# Substitutions in a minibinder against a Saccharopolyspora anti-anti-sigma factor

The starting design was a 77-residue minibinder that laid two helices against an anti-anti-sigma factor from Saccharopolyspora. No binding measurements enter this account; every structure and outcome is a computed prediction.

Target sequence: MSATSTTFGLVPPQASPSGVQQAPDIPAPARGDRPQRRADHHGGALELRLDRPSSDTIVLAVHGEVDTSTVRRLRELLWHRLASCTGTVVLDLSAMTFVNTSGLHLLDQCQRRAEEHDISFRVVRDDQGLLLRLLDLADAHVRFLVHADLRSALSPR

Starting binder: LKGLSKEEKKELRKKWRKKRNETMDAIDDVYIALLALADWFVKEFGVSKKDADKIKDAIMELYREAAKVVQIMEKQL

Structure prediction before any mutation:
């Protein structure tokens, strides 16, 4: 009956800091504005591609939806690379077609981890305004810079 | 690392970091390839959401365990 069974709470960072479940998804609340997307895909439609433009930089390109089920795949890779000897990790969301508060939480966690390990974490926004609207709606106190394109994110600044 | 000079330890850690990076790059490539294979398989054969989740959970667990092996090696240094 030990209440200190932290093994059961293997995801305590997820549970402890996430009081943000009340933040609404960027899509309309009825979800009717995306009915065909759910019908076309059997689960989260997410494609990942990894590029290595230099020995110190990786680019994880995301195509598709960043939601509760798909964000876990991103988190596994990003979490381990944000503690490695990579100098810069770029999350390229330019081809992202959906994002919700789980995606925002992941970005915040990635930035905090990057800071702990002296890694530069950079984000490229989608061209549909999905990320920027979510950030604005959440009144997010984000500590990462959002880049308009990959060229900007790959600049040393 | 017993009996090694400061310069010899520095060189050995540099070699380790290079090997570690190459290995993590390969692990990342496998992870992404397996996710792509799983997505193709689920779509092509009409796999249920429950079974699709089981496949992806296994892939994520494999990635965690592979990265953990590298971490265990690093802790020996």
């Amino acid at each position: 009956m030990s209440a200190t069974s932290t093994t059961f709470g293997l995801v305590p960072p997820q549970a402890s800091p996430s009081g943000v479940q009340q933040a609404p998804d960027i899509p309309a609340p009825a979800r009717g504005d995306r009915p065909q997307r759910r019908a076309d895909h059997h689960g989260g439609a997410l494609e990942l591609r990894l590029d290595r433009p230099s020995s110190d930089t990786i680019v994880l390109a995301v195509h598709g939806e960043v939601d509760t089920s798909t964000v876990r795949r991103l988190r596994e890779l990003l979490w381990h690379r944000l503690a490695s000897c990579t100098g810069t990790v770029v999350l390229d969301l330019s081809a992202m077609t959906f994002v919700n508060t789980s995606g925002l939480h992941l970005l915040d966690q990635c930035q905090r981890r990057a800071e702990e390990h002296d890694i530069s974490f950079r984000v490229v926004r989608d061209d549909q305004g999905l990320l920027l609207r979510l950030l604005d709606l959440a009144d997010a106190h984000v500590r990462f810079l959002v880049h308009a394109d990959l060229r900007s994110a790959l600049s040393p600044r | 690392l017993k009996g090694l000079s400061k310069e010899e330890k520095k060189e050995l850690r540099k070699k380790w970091r290079k090997k570690r990076n190459e290995t993590m790059d390969a692990i990342d490539d496998v992870y992404i390839a397996l996710l792509a294979l799983a997505d193709w398989f689920v779509k092509e054969f009409g796999v249920s959401k429950k079974d699709a989740d089981k496949i992806k959970d296994a892939i994520m667990e494999l990635y965690r365990e592979a990265a953990k092996v590298v971490q265990i090696m690093e802790k020996q240094l």

On the binder's first helix, Tyr31 and Ile32 rested against a patch of target leucines, Leu48, Leu50 and Leu77, while Asp25, Asp28 and Asp29 paired with the target's Arg52 and Arg81. The second helix lay along a target helix bearing Arg72, Arg73, Glu76 and His80. Each mutant was made from, and compared with, the best design up to that point, called the parent sequence.

## Asparagine 21 to aspartate

This substitution was predicted to enhance affinity and was carried forward. The binder's Asn21 had touched the target's Cys85, whereas the aspartate lay against Arg52 in a target loop. A negative charge probably suited that arginine, although the binder's Asp29 lost its own salt bridge to it.

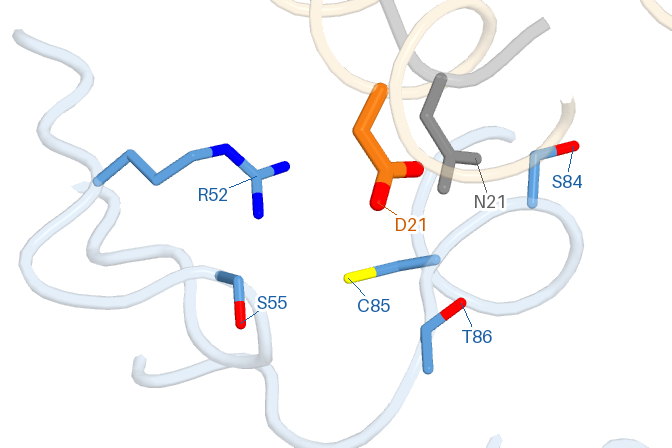
Asparagine 21 to aspartate near target Arg52 and Cys85, with the old side chain gray, the new one orange and target residues blue. Dashes in these pictures mark polar contacts in a single prediction; a bond that most other predictions lack is treated as absent in the text.

## Aspartate 21 to proline and aspartate 28 to asparagine

This mutant performed far worse than the parent sequence in prediction, and no reliable pose emerged. Proline can disrupt a helix, and asparagine lacks the charge with which Asp28 had paired with the target's Arg81. Either could have been responsible.

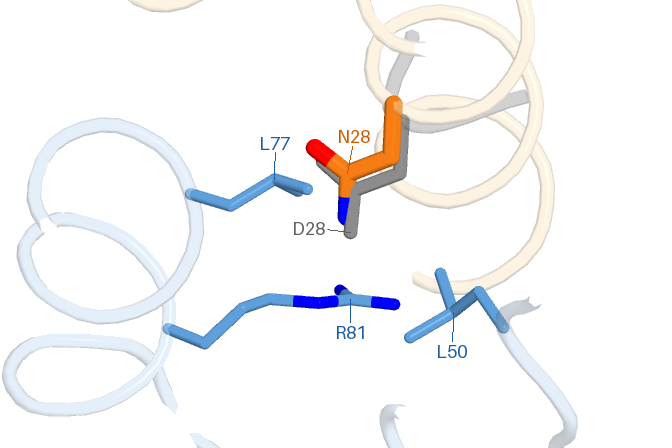
Aspartate 28 to asparagine, with target Leu50, Leu77 and Arg81.

## Lysine 56 to tyrosine

With this substitution in the second helix, predicted binding went up, and the mutant became the parent sequence. Lys56 had held a positive charge close to the target's Arg73. Tyrosine still lay against that arginine, so the gain plausibly came from relieving repulsion.

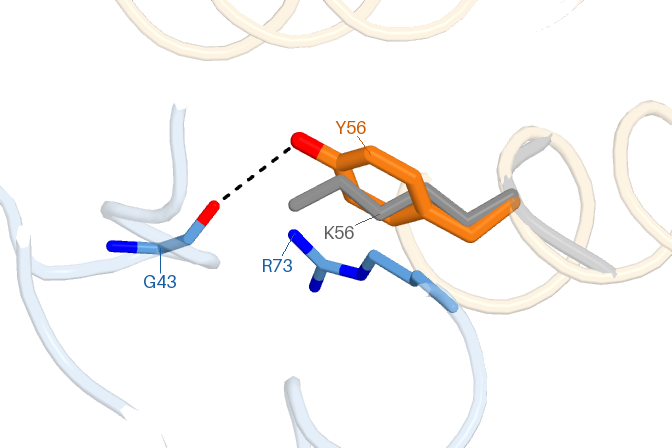
Lysine 56 to tyrosine near target Arg73, with the old binder laid onto the new pose.

## Arginine 20 to threonine and methionine 60 to aspartate

Compared with the parent sequence, this mutant showed a loss of predicted affinity. The binder's Arg20 had hydrogen-bonded to the target's Ser84 backbone and Thr86; threonine kept no lasting contact. Met60 had spanned target Arg72, Arg73 and Glu76, whereas aspartate formed a salt bridge with Arg72 but brought like charge near Glu76. The pose moved, and the two effects could not be separated.

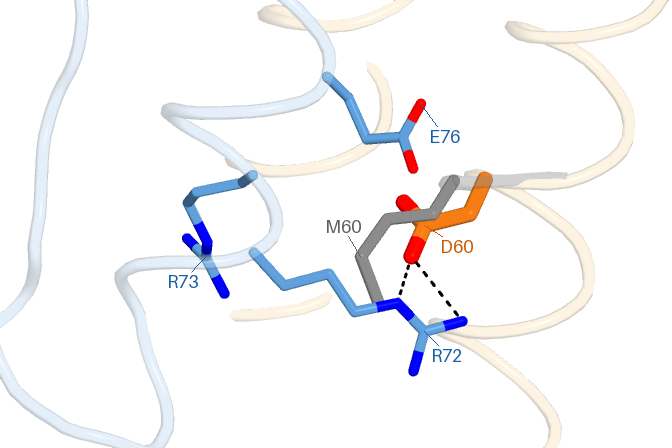
Methionine 60 to aspartate, with target Arg72, Arg73 and Glu76.

## Methionine 60 to tyrosine and alanine 67 to valine

The pair was classed as affinity-enhancing in prediction, and both substitutions entered the parent sequence. Tyr60 covered the same target residues as methionine, and Val67, like alanine, met the target's His80, which the binder's Met24 now touched too. Larger side chains may have fitted the target helix more closely, but neither was tested alone.

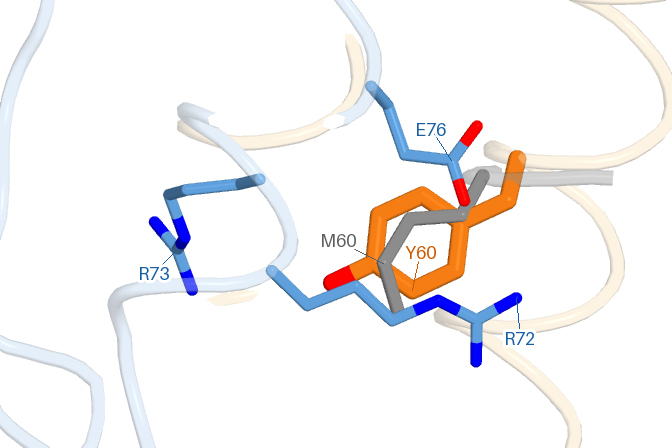
Methionine 60 to tyrosine, with target Arg72, Arg73 and Glu76.

## Aspartate 21 to isoleucine

Against the target, the isoleucine form was predicted to perform worse than the parent sequence. By this stage Asp21 formed a salt bridge with the target's Arg52, which isoleucine only grazed. The result suggested that charge served this position better than hydrophobic bulk.

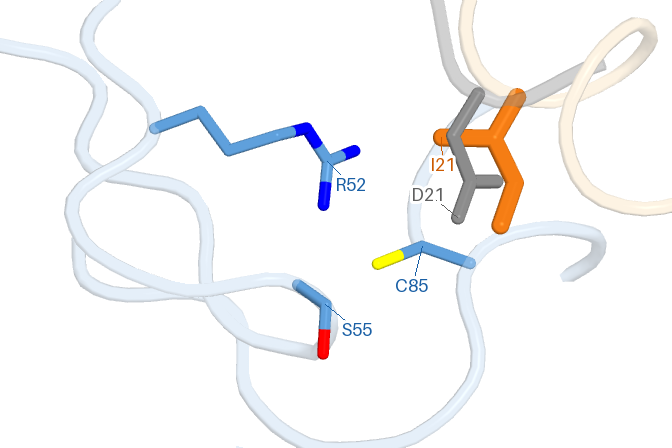
Aspartate 21 to isoleucine, with target Arg52, Ser55 and Cys85.

## Aspartate 21 to glutamine and aspartate 39 to tryptophan

When these substitutions were made, modelled binding fell sharply. Gln21 merely brushed the target's Ser55, and Trp39 settled on target Gly44 and Ala45 as the binder shifted. The salt bridges from Asp21 to target Arg52 and from Asp39 to target Arg73 were both gone, and the new packing apparently did not compensate.

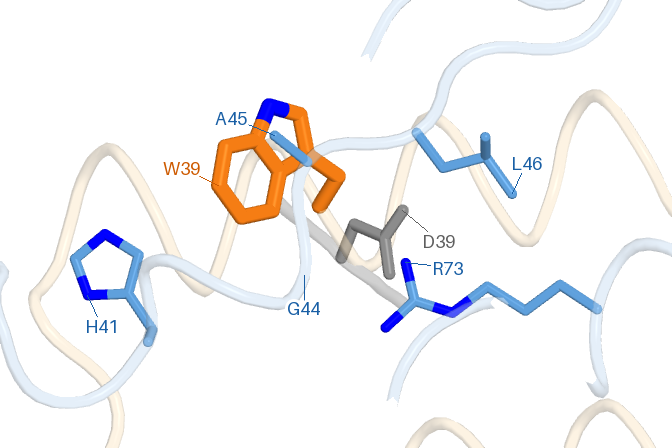
Aspartate 39 to tryptophan, with target Gly44, Ala45 and Arg73.

## Tyrosine 60 to isoleucine and glutamine 71 to threonine

Relative to the parent sequence, this mutant lost predicted affinity. Ile60 retained the tyrosine's contacts with target Arg72, Arg73 and Glu76, and Thr71 gave up only a marginal touch on target His80. The pose changed, but the contacts offered no clear explanation.

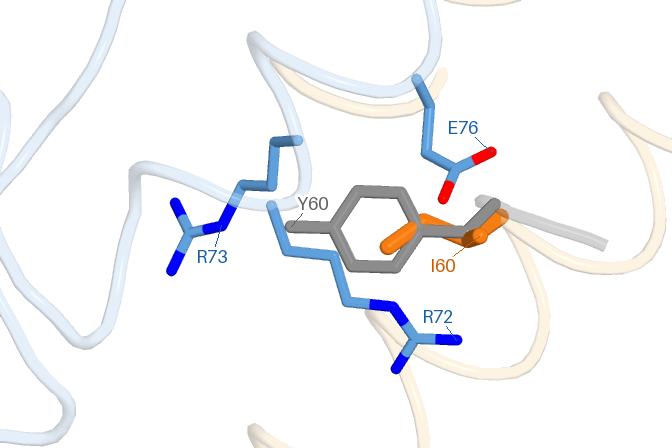
Tyrosine 60 to isoleucine beside target Arg72, Arg73 and Glu76, with the old binder laid onto the new pose.

## Aspartate 21 to tryptophan and aspartate 25 to tyrosine

The prediction marked this pair as strongly affinity-reducing. Trp21 lay on the target's Arg52, and Tyr25 hydrogen-bonded to the target backbone at Leu50 and Arg52. Yet the aspartates' salt bridges to target Arg52 and Arg81 disappeared, as did the hydrogen bond between binder Met24 and Arg81. Aromatic contact seemed a poor exchange for charge pairing here.

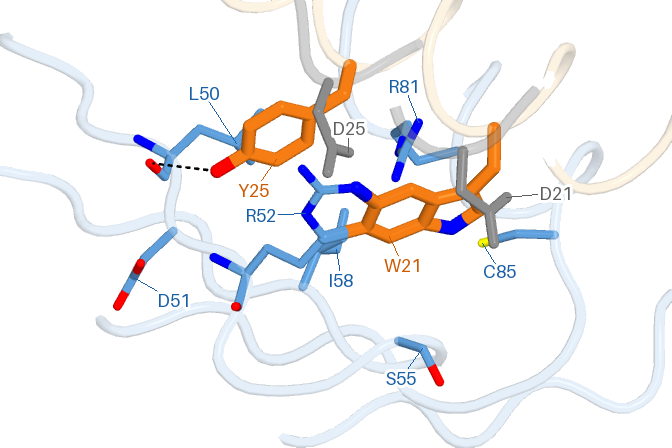
Aspartate 21 to tryptophan and aspartate 25 to tyrosine, with target Leu50, Arg52 and Arg81.

## Aspartate 25 to phenylalanine

This form fared worse than the parent sequence in the computed comparison. Phenylalanine preserved the packing against target Leu50 and Arg52 but could not form salt bridges with Arg52 and Arg81, and the neighbouring binder Met24 also lost contacts. As a lone substitution, it pointed to the value of the carboxylate at position 25.

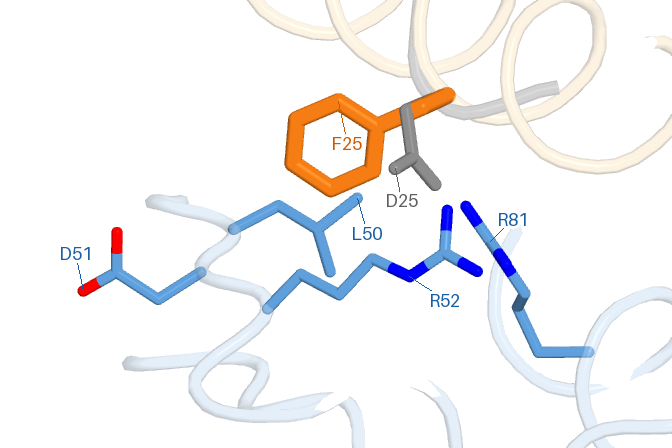
Aspartate 25 to phenylalanine near target Leu50, Arg52 and Arg81, with the old binder laid onto the new pose.

## Aspartate 39 to methionine and tyrosine 63 to valine

With both substitutions in place, expected binding dropped steeply, and the binder could not be placed with confidence. Asp39 had paired with the target's Arg73, and Tyr63 had covered target Glu76 and Leu77. Methionine carries no charge and valine has a much shorter reach, so either may have contributed.

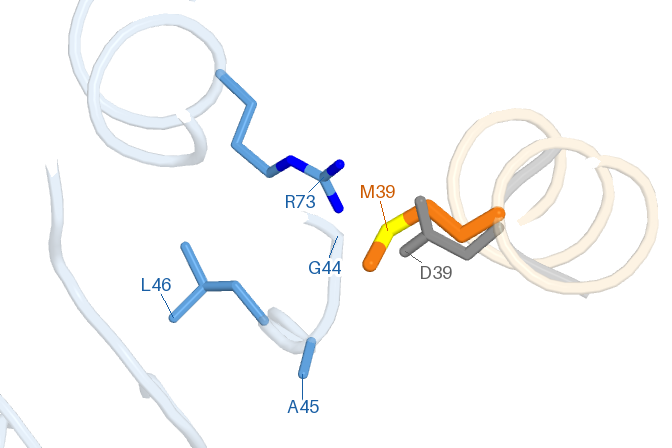
Aspartate 39 to methionine near target Leu46 and Arg73, with the mutant laid onto the earlier design's pose.

## Aspartate 57 to glutamate

Beside the parent sequence, this mutant showed essentially no change in predicted affinity, and it was not kept. Glutamate maintained the aspartate's salt bridge with the target's Arg72, whose flexible side chain presumably accommodated the extra methylene.

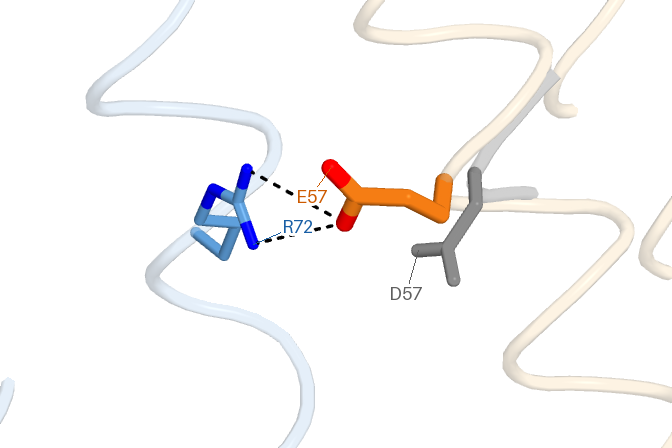
Aspartate 57 to glutamate, with target Arg72.

## Aspartate 28 to glutamate and leucine 35 to arginine

Together these were predicted to reduce affinity greatly. Glu28 kept the salt bridge to the target's Arg81 and added one to Arg52, but left Leu77. Leu35 had packed against target Arg73, whereas arginine brought positive charge near target Arg49. The binder moved, and its Tyr31 lost a hydrogen bond to the Arg73 backbone. Repulsion, the longer acid or both may have displaced it.

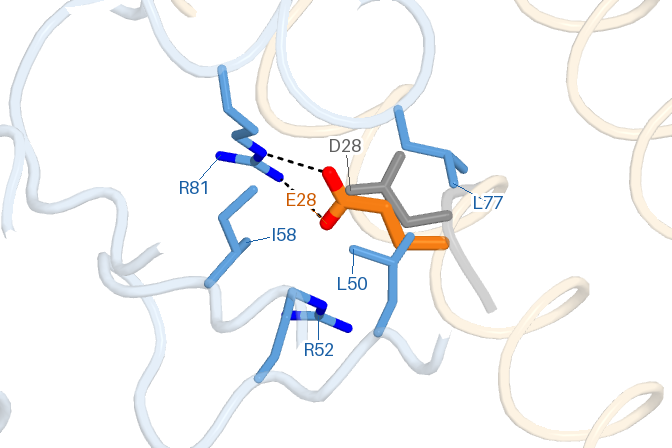
Aspartate 28 to glutamate, with target Leu50, Arg52, Leu77 and Arg81.

## Aspartate 39 to glutamine

The glutamine form was predicted to perform about on a par with the parent sequence, which was retained. It traded the salt bridge to the target's Arg73 for hydrogen bonds to that residue and to the Leu46 backbone, plus contact with Ala45. These apparently made up for the missing charge.

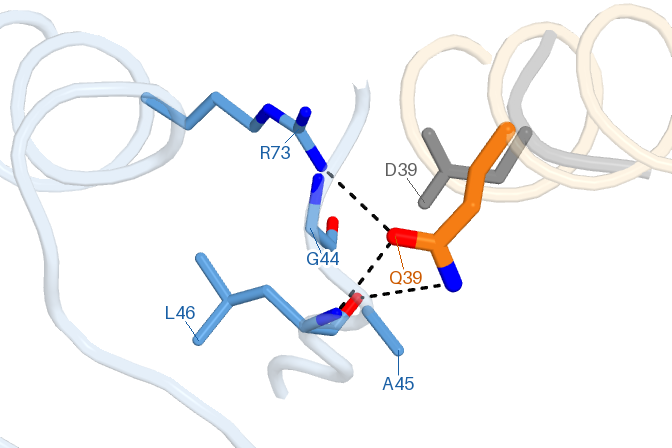
Aspartate 39 to glutamine, with target Ala45, Leu46 and Arg73.

## Tyrosine 31 to arginine

On making this substitution, predicted binding went down heavily, with no dependable pose. Tyr31 had packed against the target's Arg73 and Leu77 and hydrogen-bonded to the Arg73 backbone. Arginine removed the ring and probably put a positive charge where a leucine and another arginine could ill accommodate it.

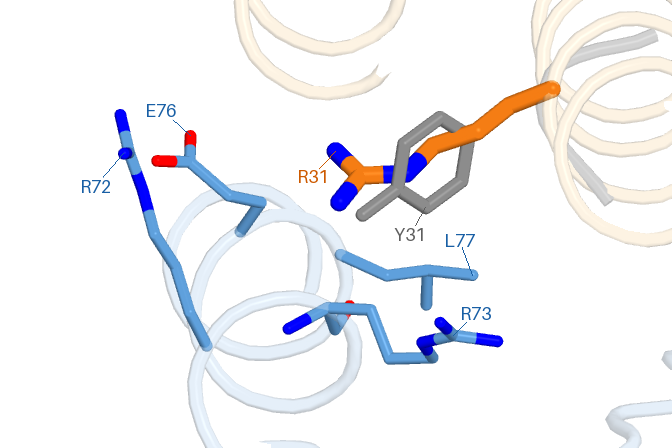
Tyrosine 31 to arginine near target Arg73 and Leu77, with the mutant laid onto the earlier design's pose.

## Aspartate 25 to glutamate and arginine 64 to histidine

In comparison with the parent sequence, this mutant had lower modelled affinity. In a shifted pose, Glu25 made only glancing contact with target Arg52 and Arg81, despite keeping its charge. His64 replaced a salt bridge to target Glu76 with hydrogen bonds to Glu76 and His80. Side-chain length may matter at position 25, though the accompanying substitution left this uncertain.

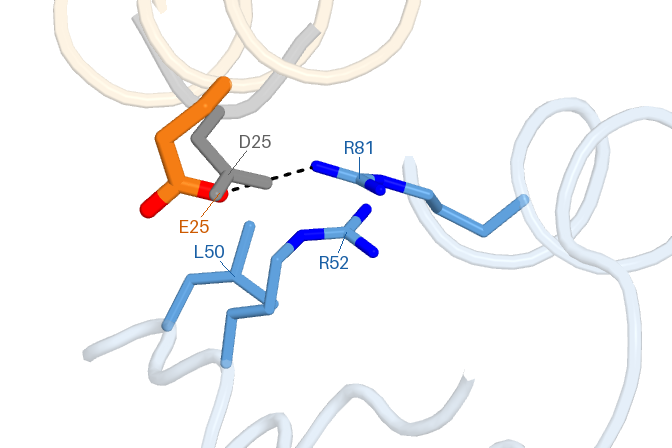
Aspartate 25 to glutamate near target Arg52 and Arg81, with the old binder laid onto the new pose.

## Isoleucine 32 to glutamine

This substitution was computed to be severely affinity-reducing, and no well-defined complex was found. Ile32 had nestled against the target's Leu48, Arg49 and Leu77, between a strand and a helix. A polar amide in that largely hydrophobic place would probably shed water without finding hydrogen-bond partners.

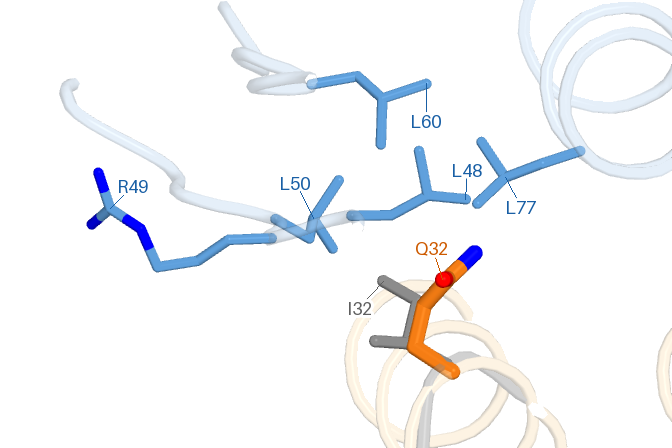
Isoleucine 32 to glutamine near target Leu48, Arg49 and Leu77, with the mutant laid onto the earlier design's pose.

## Tyrosine 56 to arginine

Against the target, this mutant was expected to do worse than the parent sequence. Tyr56 by now scarcely reached the target's Arg73, but arginine restored the like charge that lysine had once placed there. The tyrosine's advantage therefore seemed to lie mainly in being uncharged.

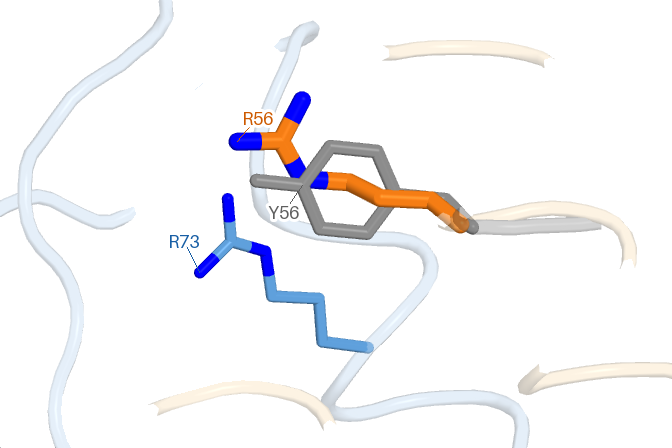
Tyrosine 56 to arginine, with target Arg73.

## Aspartate 39 to asparagine

With asparagine here, predicted binding went down. Like glutamine, it exchanged the salt bridge for hydrogen bonds to the target's Arg73 and Leu46 backbone, but it did not pack on Ala45, and the pose shifted. The shorter amide may have been unable to make those bonds without moving the binder.

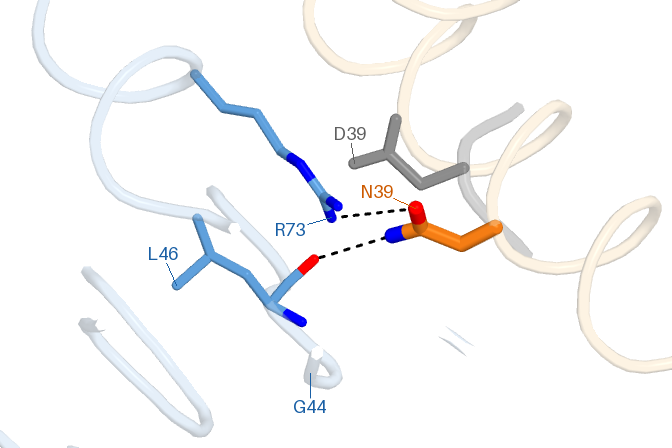
Aspartate 39 to asparagine, with target Gly44, Leu46 and Arg73.

## The final design and the target's preferences

The best design combined asparagine 21 to aspartate, lysine 56 to tyrosine, methionine 60 to tyrosine and alanine 67 to valine. It was predicted to bind far better than the starting design, with a confidently modelled interface.

Final binder: LKGLSKEEKKELRKKWRKKRDETMDAIDDVYIALLALADWFVKEFGVSKKDADKIYDAIYELYREAVKVVQIMEKQL

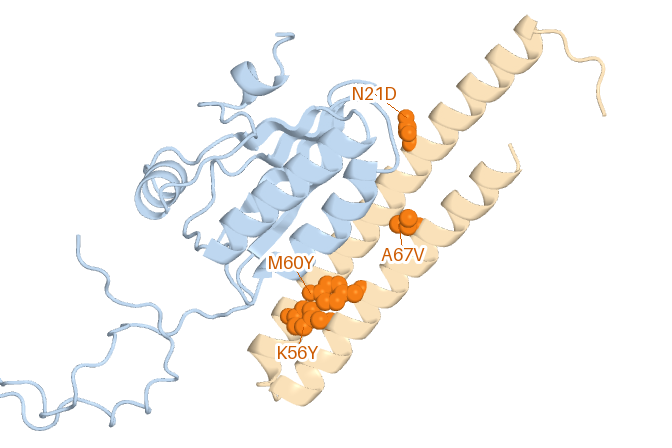
The final complex, with the target pale blue, the binder pale orange and the side chains that differ from the start shown as orange spheres.

The predictions favored a hydrophobic centre ringed by acids. At the centre, the binder needed an aromatic Tyr31 and a nonpolar Ile32 against the target's Leu77, Leu48 and Arg73. Aspartates at binder positions 21 and 25 suited target Arg52 and Arg81. Position 57 accepted either acid opposite target Arg72, and position 39 accepted aspartate or glutamine opposite Arg73. The cases for the binder's Asp28, Leu35, Tyr60, Tyr63 and Val67 rested only on paired substitutions.

The predictions argued against positive charge near the target's Arg73, particularly at binder positions 31 and 56, against a polar side chain at 32, and against trading the aspartates at 21 and 25 for hydrophobic bulk.